Student: A loop tyrosine, touched by two binder helices at once, marks this site on the ABC transporter domain of human ATP-binding cassette sub-family D member 3.

The target sequence is: IKFDHVPLATPNGDVLIRDLNFEVRSGANVLICGPNGCGKSSLFRVLGELWPLFGGRLTKPERGKLFYVPQRPYMTLGTLRDQVIYPDGREDQKRKGISDLVLKEYLDNVQLGHILEREGGWDSVQDWMDVLSGGEKQRMAMARLFYHKPQFAILDECTSAVSVDVEGYIYSHCRKVGITLFTVSHRKSLWKHHEYYLHMDGRGNYEFKQITEDTVEFGS

The starting minibinder, 75 residues long, is: SEKEDRDLKYKAAFLRNFLMHEYKADQKKVDKLIELYLSIKRKKDKSEESMQRLKDKLIEVIGEKAGSSFFFSVR

A model of the two together, with the target as the first chain:
């Protein structure tokens, strides 16, 4: 993904950054830093293709998957299986040749495998937004990420309610399977999982640099 | 095409998560909005009537100020 002289603005046209320039190659995780209102949501609109560019050039893999995982992920209406494969349906799962046993492994890897017995199997229907805790939603969204294996994903404070061990597994597994991450988080434990930071100060300035031992942790 | 519909589903999933997180939108209202969005995009419908329906639904889900501004993002 490459930003080449891209202005970053709100939908109202308020310019947040006049000239955004940086490149993210596959395997180079980026930690996104800055105060609230600094432009994170506008950056995500551009990455998600929810907003046209006002200038410059954004180069993305054609039709490459990009997933957004917020702190409180969407849980769809339907079965427990549907929560892991969302937005796919069962026909999509069958076409991909991914068994329910593999889905169980995804849940086990984020310490959520017990939910299958607790909720009465893969075909159980519940109001999942109501019955799942915040940490369970975050773990479900990570299993969903592992099922889809997108080329890029935005993780927006989406491990705040999971243990450091589960968090470490998520980042290590994403690296192993080739998912490149844009992370928003204040957790110090995450810096070691990222190659670059993108700091936006909320005053029109930004910095994109490699993370080194001398790097100052923003917000700490 | 099947690939285009698959790409549209992923974009709709992104949009669902974004609206619920950024604007703390009600899930039931977001689901109705996404259903309308998908219907319009699958038909490639750019009529003024359909665009106004999309705008009105956005306003219902995330409020007048945010909905009006965000409409230019999703039309």
């Amino acid at each position: 993904i490459k930003f080449d002289h891209v202005p970053l603005a709100t939908p109202n046209g308020d310019v947040l950054i006049r000239d955004l320039n940086f490149e993210v190659r596959s395997g180079a995780n980026v930690l996104i830093c800055g105060p609230n209102g600094c432009g994170k949501s506008s950056l995500f609109r551009v990455l998600g293709e929810l907003w046209p560019l006002f200038g410059g050039r954004l180069t993305k893999p054609e039709r490459g998957k990009l997933f957004y995982v917020p702190q409180r992920p969407y849980m769809t209406l339907g079965t427990l299986r549907d929560q892991v494969i969302y937005p796919d349906g069962r026909e999509d799962q069958k076409r991909k040749g991914i068994s329910d046993l593999v889905l169980k492994e995804y849940l086990d890897n984020v310490q959520l495998g017990h939910i299958l017995e607790r909720e009465g199997g893969w075909d159980s229907v519940q109001d999942w937004m109501d019955v799942l805790s915040g940490g369970e939603k975050q773990r479900m969204a990570m299993a969903r990420l592992f099922y889809h294996k997108p080329q890029f994903a935005i993780l927006d404070e989406c491990t705040s309610a999971v243990s450091v061990d589960v968090e470490g597994y998520i980042y290590s597994h994403c690296r192993k399977v080739g998912i490149t991450l844009f992370t928003v988080s204040h957790r110090k434990s995450l810096w070691k999982h990222h190659e670059y930071y993108l700091h936006m100060d909320g005053r029109g300035n930004y910095e994109f640099k490699q993370i080194t031992e001398d790097t100052v942790e923003f917000g700490s | 095409s099947e690939k285009e519909d698959r790409d549209l589903k992923y974009k709709a999933a992104f949009l669902r998560n974004f609206l619920m997180h950024e604007y703390k939108a009600d899930q039931k209202k977001v689901d109705k909005l996404i259903e309308l969005y998908l219907s319009i995009k699958r038909k490639k419908d750019k009529s003024e009537e359909s665009m106004q329906r999309l705008k009105d639904k956005l306003i219902e889900v995330i409020g007048e100020k945010a909905g009006s501004s965000f409409f230019f993002s999703v039309r």

How do they fit together?

Tutor: That tyrosine is the target's Y74. Binder helix 1 runs past it and across target L50, Y68 and P87. Helix 2 also meets Y74, while helix 4 lies by target P11 and W51. All structures and outcomes here are computed, with no measured affinity behind them. Each mutant is compared with the parent, the best design up to that point.

Student: Binder D31, in helix 2, rests against target Y74 and hydrogen-bonds to it. What does D31H do?

Tutor: The swap is predicted to be deleterious, so the parent stays. Histidine touches target L77 instead of Y74, which probably fails to repay the lost hydrogen bond.

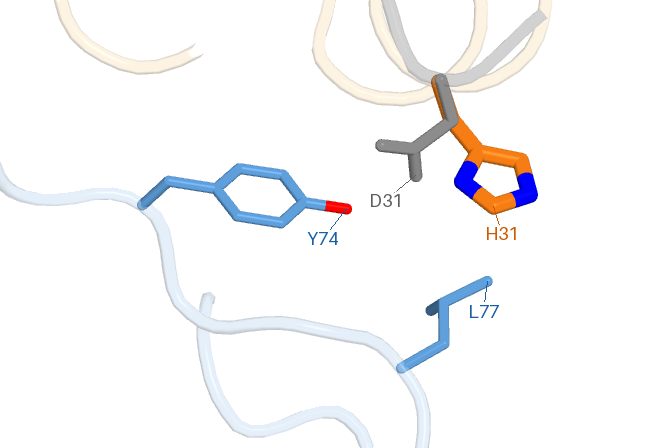
D31H beside target Y74 and L77, with the old side chain gray, the new one orange and target residues blue. Each close-up shows one of several predicted models, with close polar atoms joined by dashes; the description keeps to bonds found in a majority of the models.

Student: What about K3Y, K11H, F18D and H21S in helix 1? K3 has no steady partner. On the target, K11 touches E49 and L50, F18 covers S41, R45, L50 and Y68, and H21 meets Y68, P70 and D156.

Tutor: Together they are predicted to be neutral, and none is kept. Y3 hydrogen-bonds to target E49 and R63, H11 adds a bond to the target's G48 backbone, and D18 forms a salt bridge with target R45. These polar gains may offset lost packing, since positions 18 and 21 both leave target Y68.

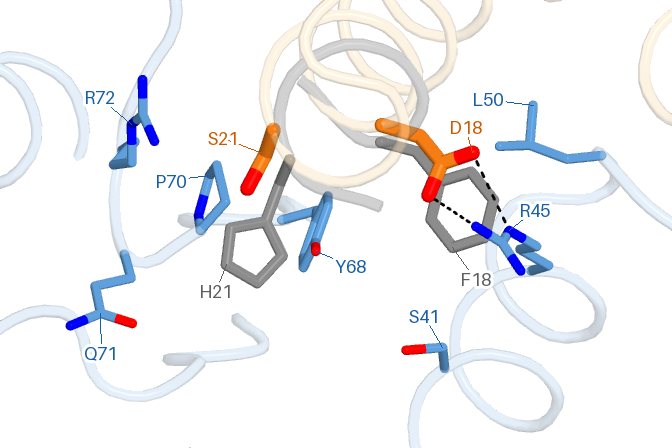
F18D and H21S near target R45, L50, Y68 and P70.

Student: Binder Q27 lies against target Y74 and M129 and bonds to the M75 backbone, while binder F70 sits on target R45 and L50. How do Q27N and F70L fare?

Tutor: The prediction is deleterious, and the pair is dropped. N27 only grazes its neighbours, and L70 keeps just target L50. Shorter reach may be the cause, though either swap could be responsible.

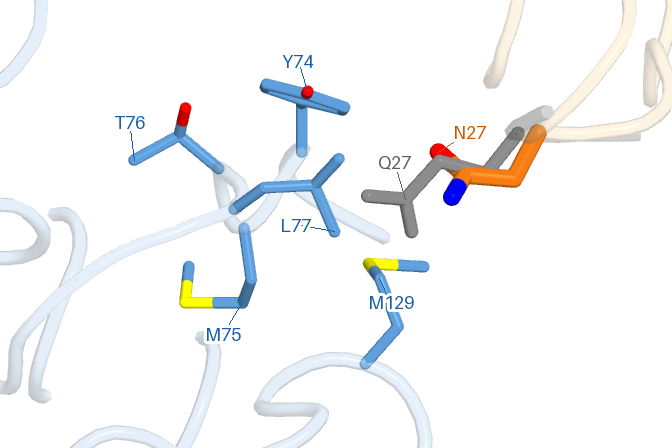
Q27N with target Y74, M75 and M129.

Student: And K9R, where the binder's lysine forms a salt bridge with target D92?

Tutor: It is predicted to be neutral, so lysine remains. Arginine keeps that bridge, adds one to target D88 and bonds to the P87 backbone. Perhaps either positive side chain satisfies this acidic patch.

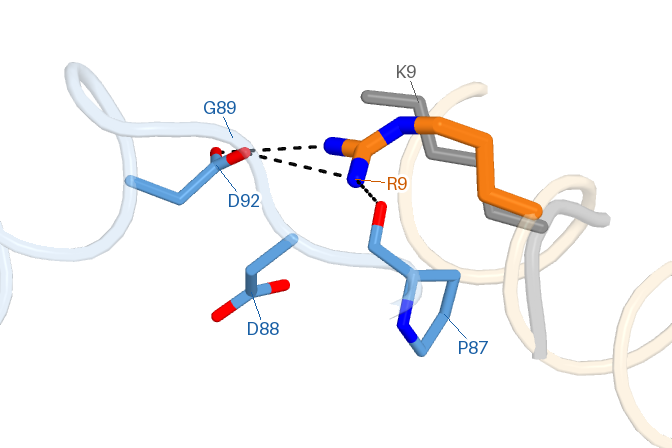
K9R facing target P87, D88 and D92.

Student: Suppose D31H and F70L come with S69E and S73G. Binder D31 holds target Y74, and F70 covers target R45 and L50. In helix 4, S69 meets target P11 and N12, and S73 touches target W51.

Tutor: This mutant is predicted to be beneficial and becomes the parent. E69 keeps the hydrogen bond to target N12 and now packs against it too. H31 has no steady partner, and L70 and G73 merely skim the surface. Given the earlier results for D31H and F70L, the gain may come from S69E or S73G, but neither is isolated.

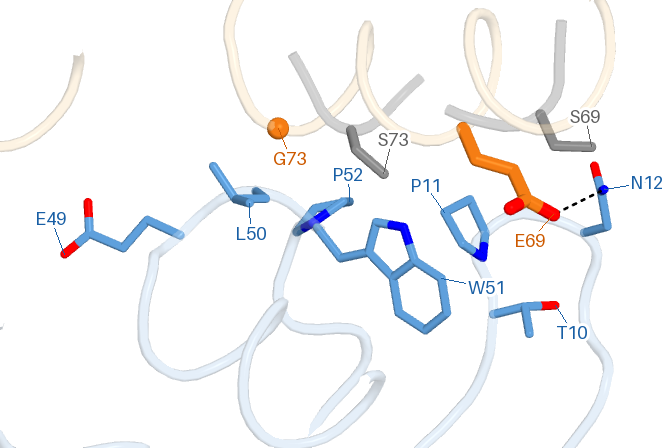
S69E and S73G near target P11, N12 and W51.

Student: In this parent, R16 hydrogen-bonds to target Y74 and Y86, and H21 leans on target P70 and Q71. What follows from R16A with H21T?

Tutor: The pair is predicted to be beneficial, and both carry forward. A16 still touches target Y74, T21 bonds to the backbone of target Q71 and R72, and binder M20 gains target R72 and M129. Smaller side chains may let helix 1 settle against this loop, though the credit cannot be divided.

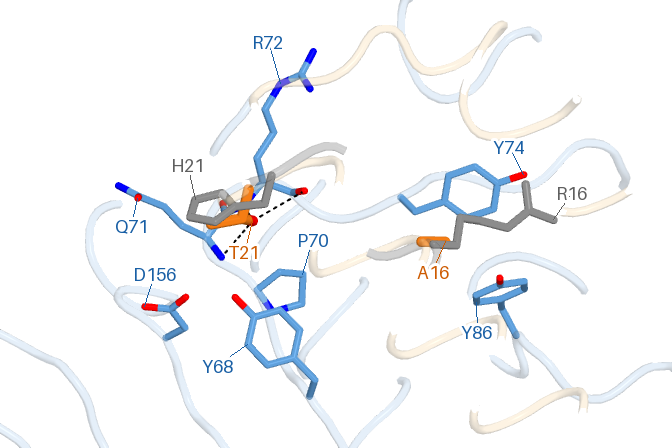
H21T and R16A with target Q71, R72, Y74 and Y86.

Student: How about F18L and E22D? Binder F18 spans target S41, R45, L50 and Y68, and binder E22 bonds to that S41 and pairs with R45.

Tutor: Their predicted effect is neutral, leaving the parent as it is. Leucine retains all those partners but S41, and D22 keeps the salt bridge while approaching the target's negative D156. An aromatic ring seems dispensable at position 18.

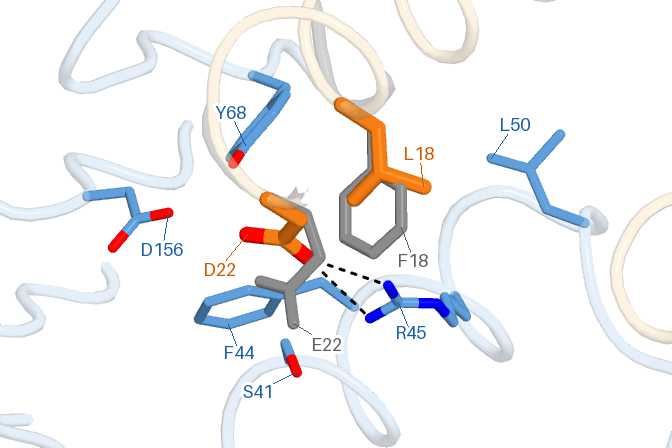
F18L and E22D among target S41, R45, L50, Y68 and D156.

Student: Binder L15 touches target L50, and binder M20 lies across target R72, Y74 and M129. What of L15I with M20V?

Tutor: These are also predicted to be neutral and are not kept. I15 still reaches L50, while V20 touches R72 and Y74 but loses M129 and the hydrogen bond to R72. Modest aliphatic replacements appear to preserve enough packing.

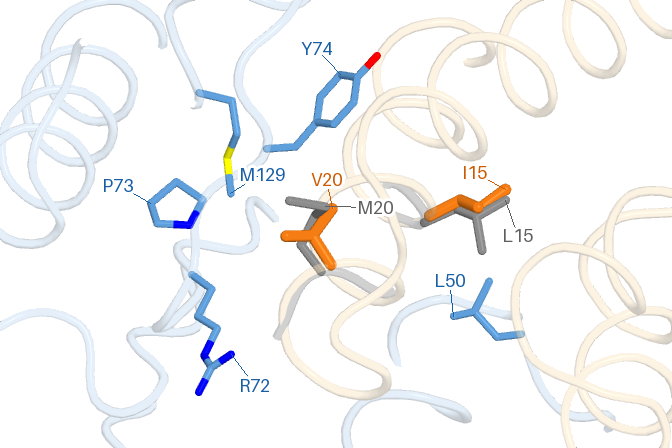
M20V and L15I with target L50, R72, Y74 and M129.

Student: What does Q27N do alone? Here the glutamine touches target Y74, M75 and M129 and bonds to the M75 backbone.

Tutor: It is predicted to be slightly beneficial and joins the parent. This time asparagine keeps the backbone bond along with Y74 and M129, and binder M20 picks up target P73. A shorter amide may make the same bond while giving up less flexibility. Its looser fit in the earlier mutant suggests that the surrounding sequence matters.

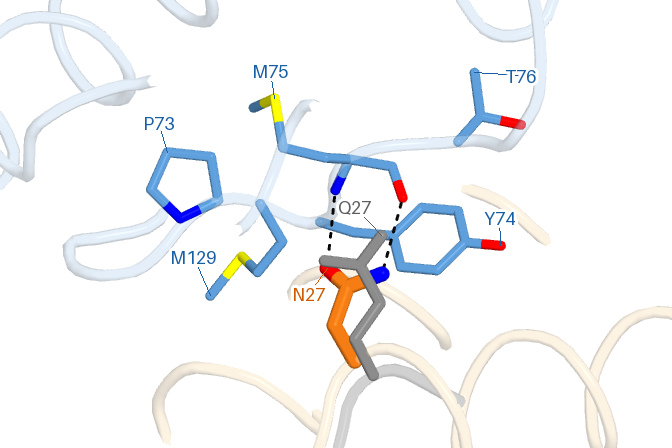
Q27N beside target P73, Y74, M75 and M129.

Student: Take K11Y, A13Y, N17F and G73S. On the target, K11 meets E49 and R63, A13 sits on Y86 and P87, and N17 touches Y68 and P70 while bonding to the Y74 backbone. G73 hardly reaches the loop around L50.

Tutor: That mutant is predicted to be strongly deleterious and is set aside. Y11 and S73 contact target L50, Y13 adds target F67, and F17 reaches target R144 but loses the backbone bond. Rings at 13 and 17 plausibly crowd a close fit and leave that backbone group unsatisfied, though no single swap can be blamed.

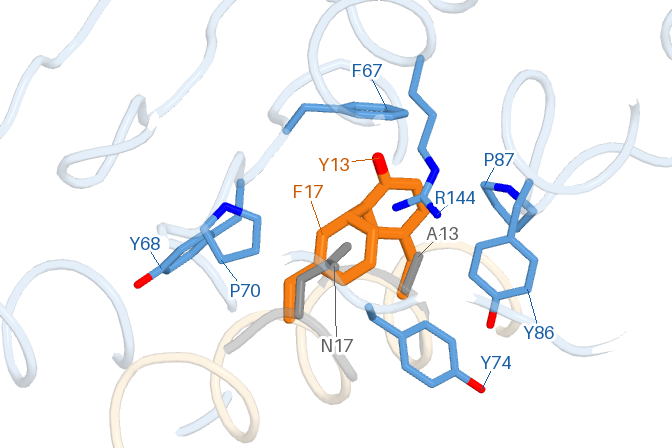
N17F and A13Y among target F67, Y74, Y86, P87 and R144.

Student: And M20W with L70Y? Binder M20 now covers target R72, P73, Y74 and M129, while L70 only brushes target R45, L50 and W51.

Tutor: They come out as deleterious in the prediction, so the parent stands. W20 loses P73, Y70 lies against target W51 and F54, and binder Y10 slips off target G64 and P87. The added bulk at either position may shift the binder.

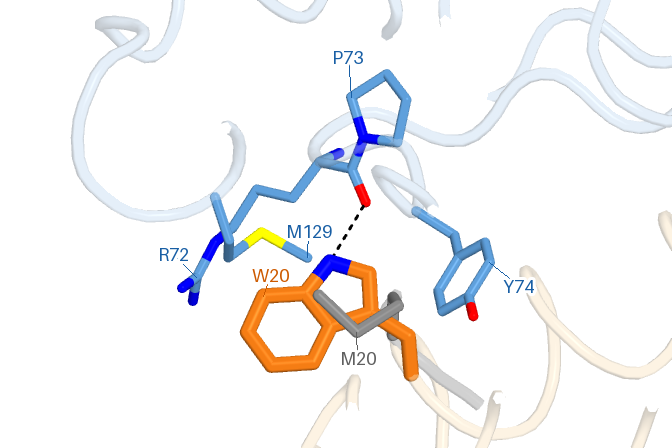
M20W against target R72, P73, Y74 and M129.

Student: What happens with K3E, T21D, K24D and L70F? Binder T21 bonds to the backbone of target Q71 and R72. The others make only glancing target contacts: K3 with E62, K24 with R72, and L70 around L50.

Tutor: The set is predicted to be neutral and is not carried forward. E3 and D24 form salt bridges with target R63 and R72 respectively, and F70 rests on target L50. D21 bonds to target Y68 and Q71 but sits near D156, where repulsion may cancel the gains.

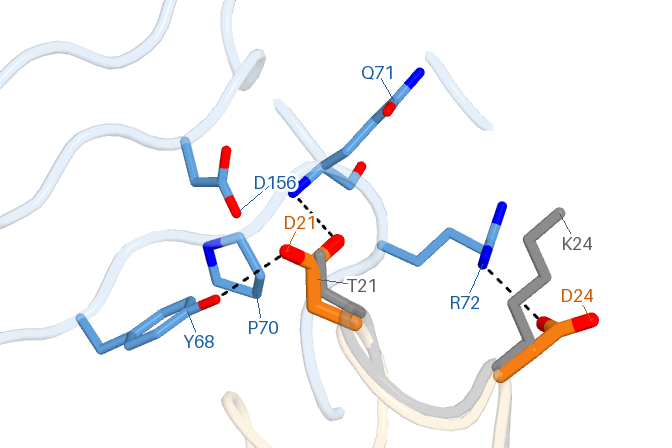
T21D and K24D near target Y68, Q71, R72 and D156.

Student: How does K9R fare alongside R53K? Binder K9 touches target P87 and pairs with D92, while R53, in binder helix 3, has no stable target contact.

Tutor: Neutral is the prediction, and neither stays. R9 keeps the salt bridge and bonds to the P87 backbone, and K53 remains unengaged. Again, lysine and arginine look interchangeable at position 9.

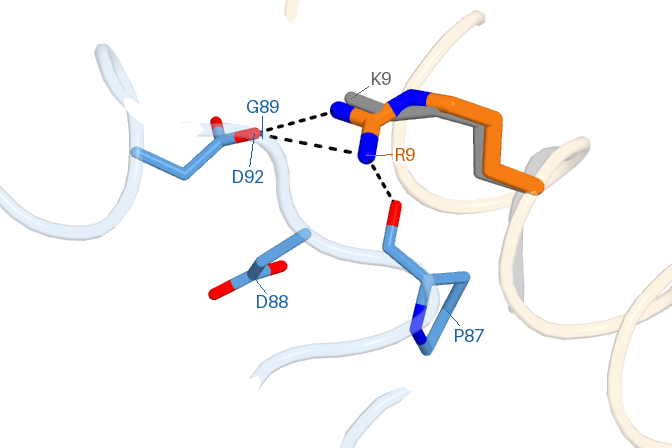
K9R with target P87, D88 and D92.

Student: In the current parent, H31 touches target Y74 and L77 and hydrogen-bonds to that tyrosine. What about H31F?

Tutor: It is predicted to be neutral, so histidine stays. Phenylalanine touches both residues without the hydrogen bond, and its nonpolar ring may make up the difference.

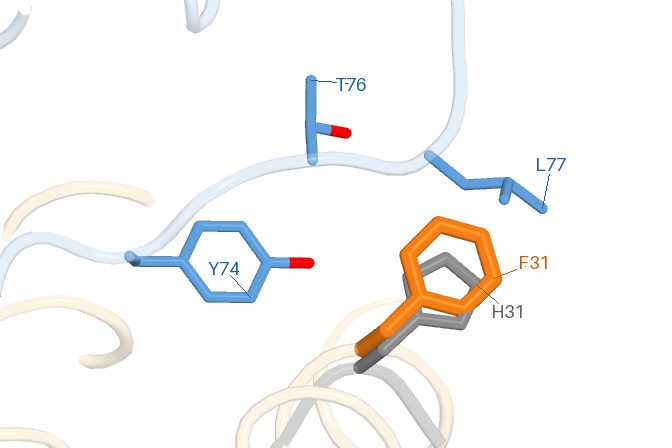
H31F beside target Y74, T76 and L77.

Student: Which design ranks highest overall?

Tutor: The one carrying R16A, H21T, Q27N, D31H, S69E, F70L and S73G. Together these are predicted to be strongly beneficial relative to the start, with a confidently modelled interface.

Its sequence is: SEKEDRDLKYKAAFLANFLMTEYKADNKKVHKLIELYLSIKRKKDKSEESMQRLKDKLIEVIGEKAGSELFFGVR

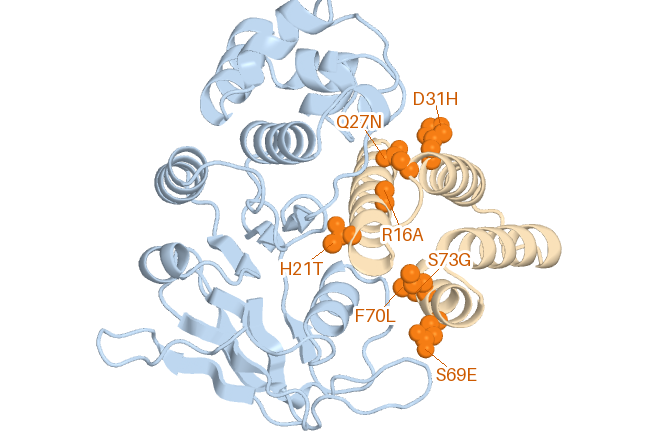
The final complex, with the target pale blue, the binder pale orange and side chains that differ from the start as orange spheres.

Student: So what does this target want from a binder?

Tutor: The predictions favor an interface carried by helix 1. Binder Y10 lies on target F67 and P87, and F14 on target L50, Y68 and I154, though neither is varied here. Nonpolar residues at 15 and 18 cover target L50, but 18 also accepts aspartate in one combination. Either lysine or arginine suits position 9.

Along the target's Y74 loop, they favor compact side chains and hydrogen bonds to the backbone: alanine at 16 together with threonine at 21, and asparagine at 17 and 27. Methionine or valine fits at 20, and histidine or phenylalanine at 31 in the best design. In helix 4, E69, L70 and G73 are favored as a group with H31.

They disfavor combinations that put large rings at 13, 17 or 20, and changes that give up hydrogen bonds to the Y74 loop with little in return. Extra salt bridges are no guarantee of better predicted binding.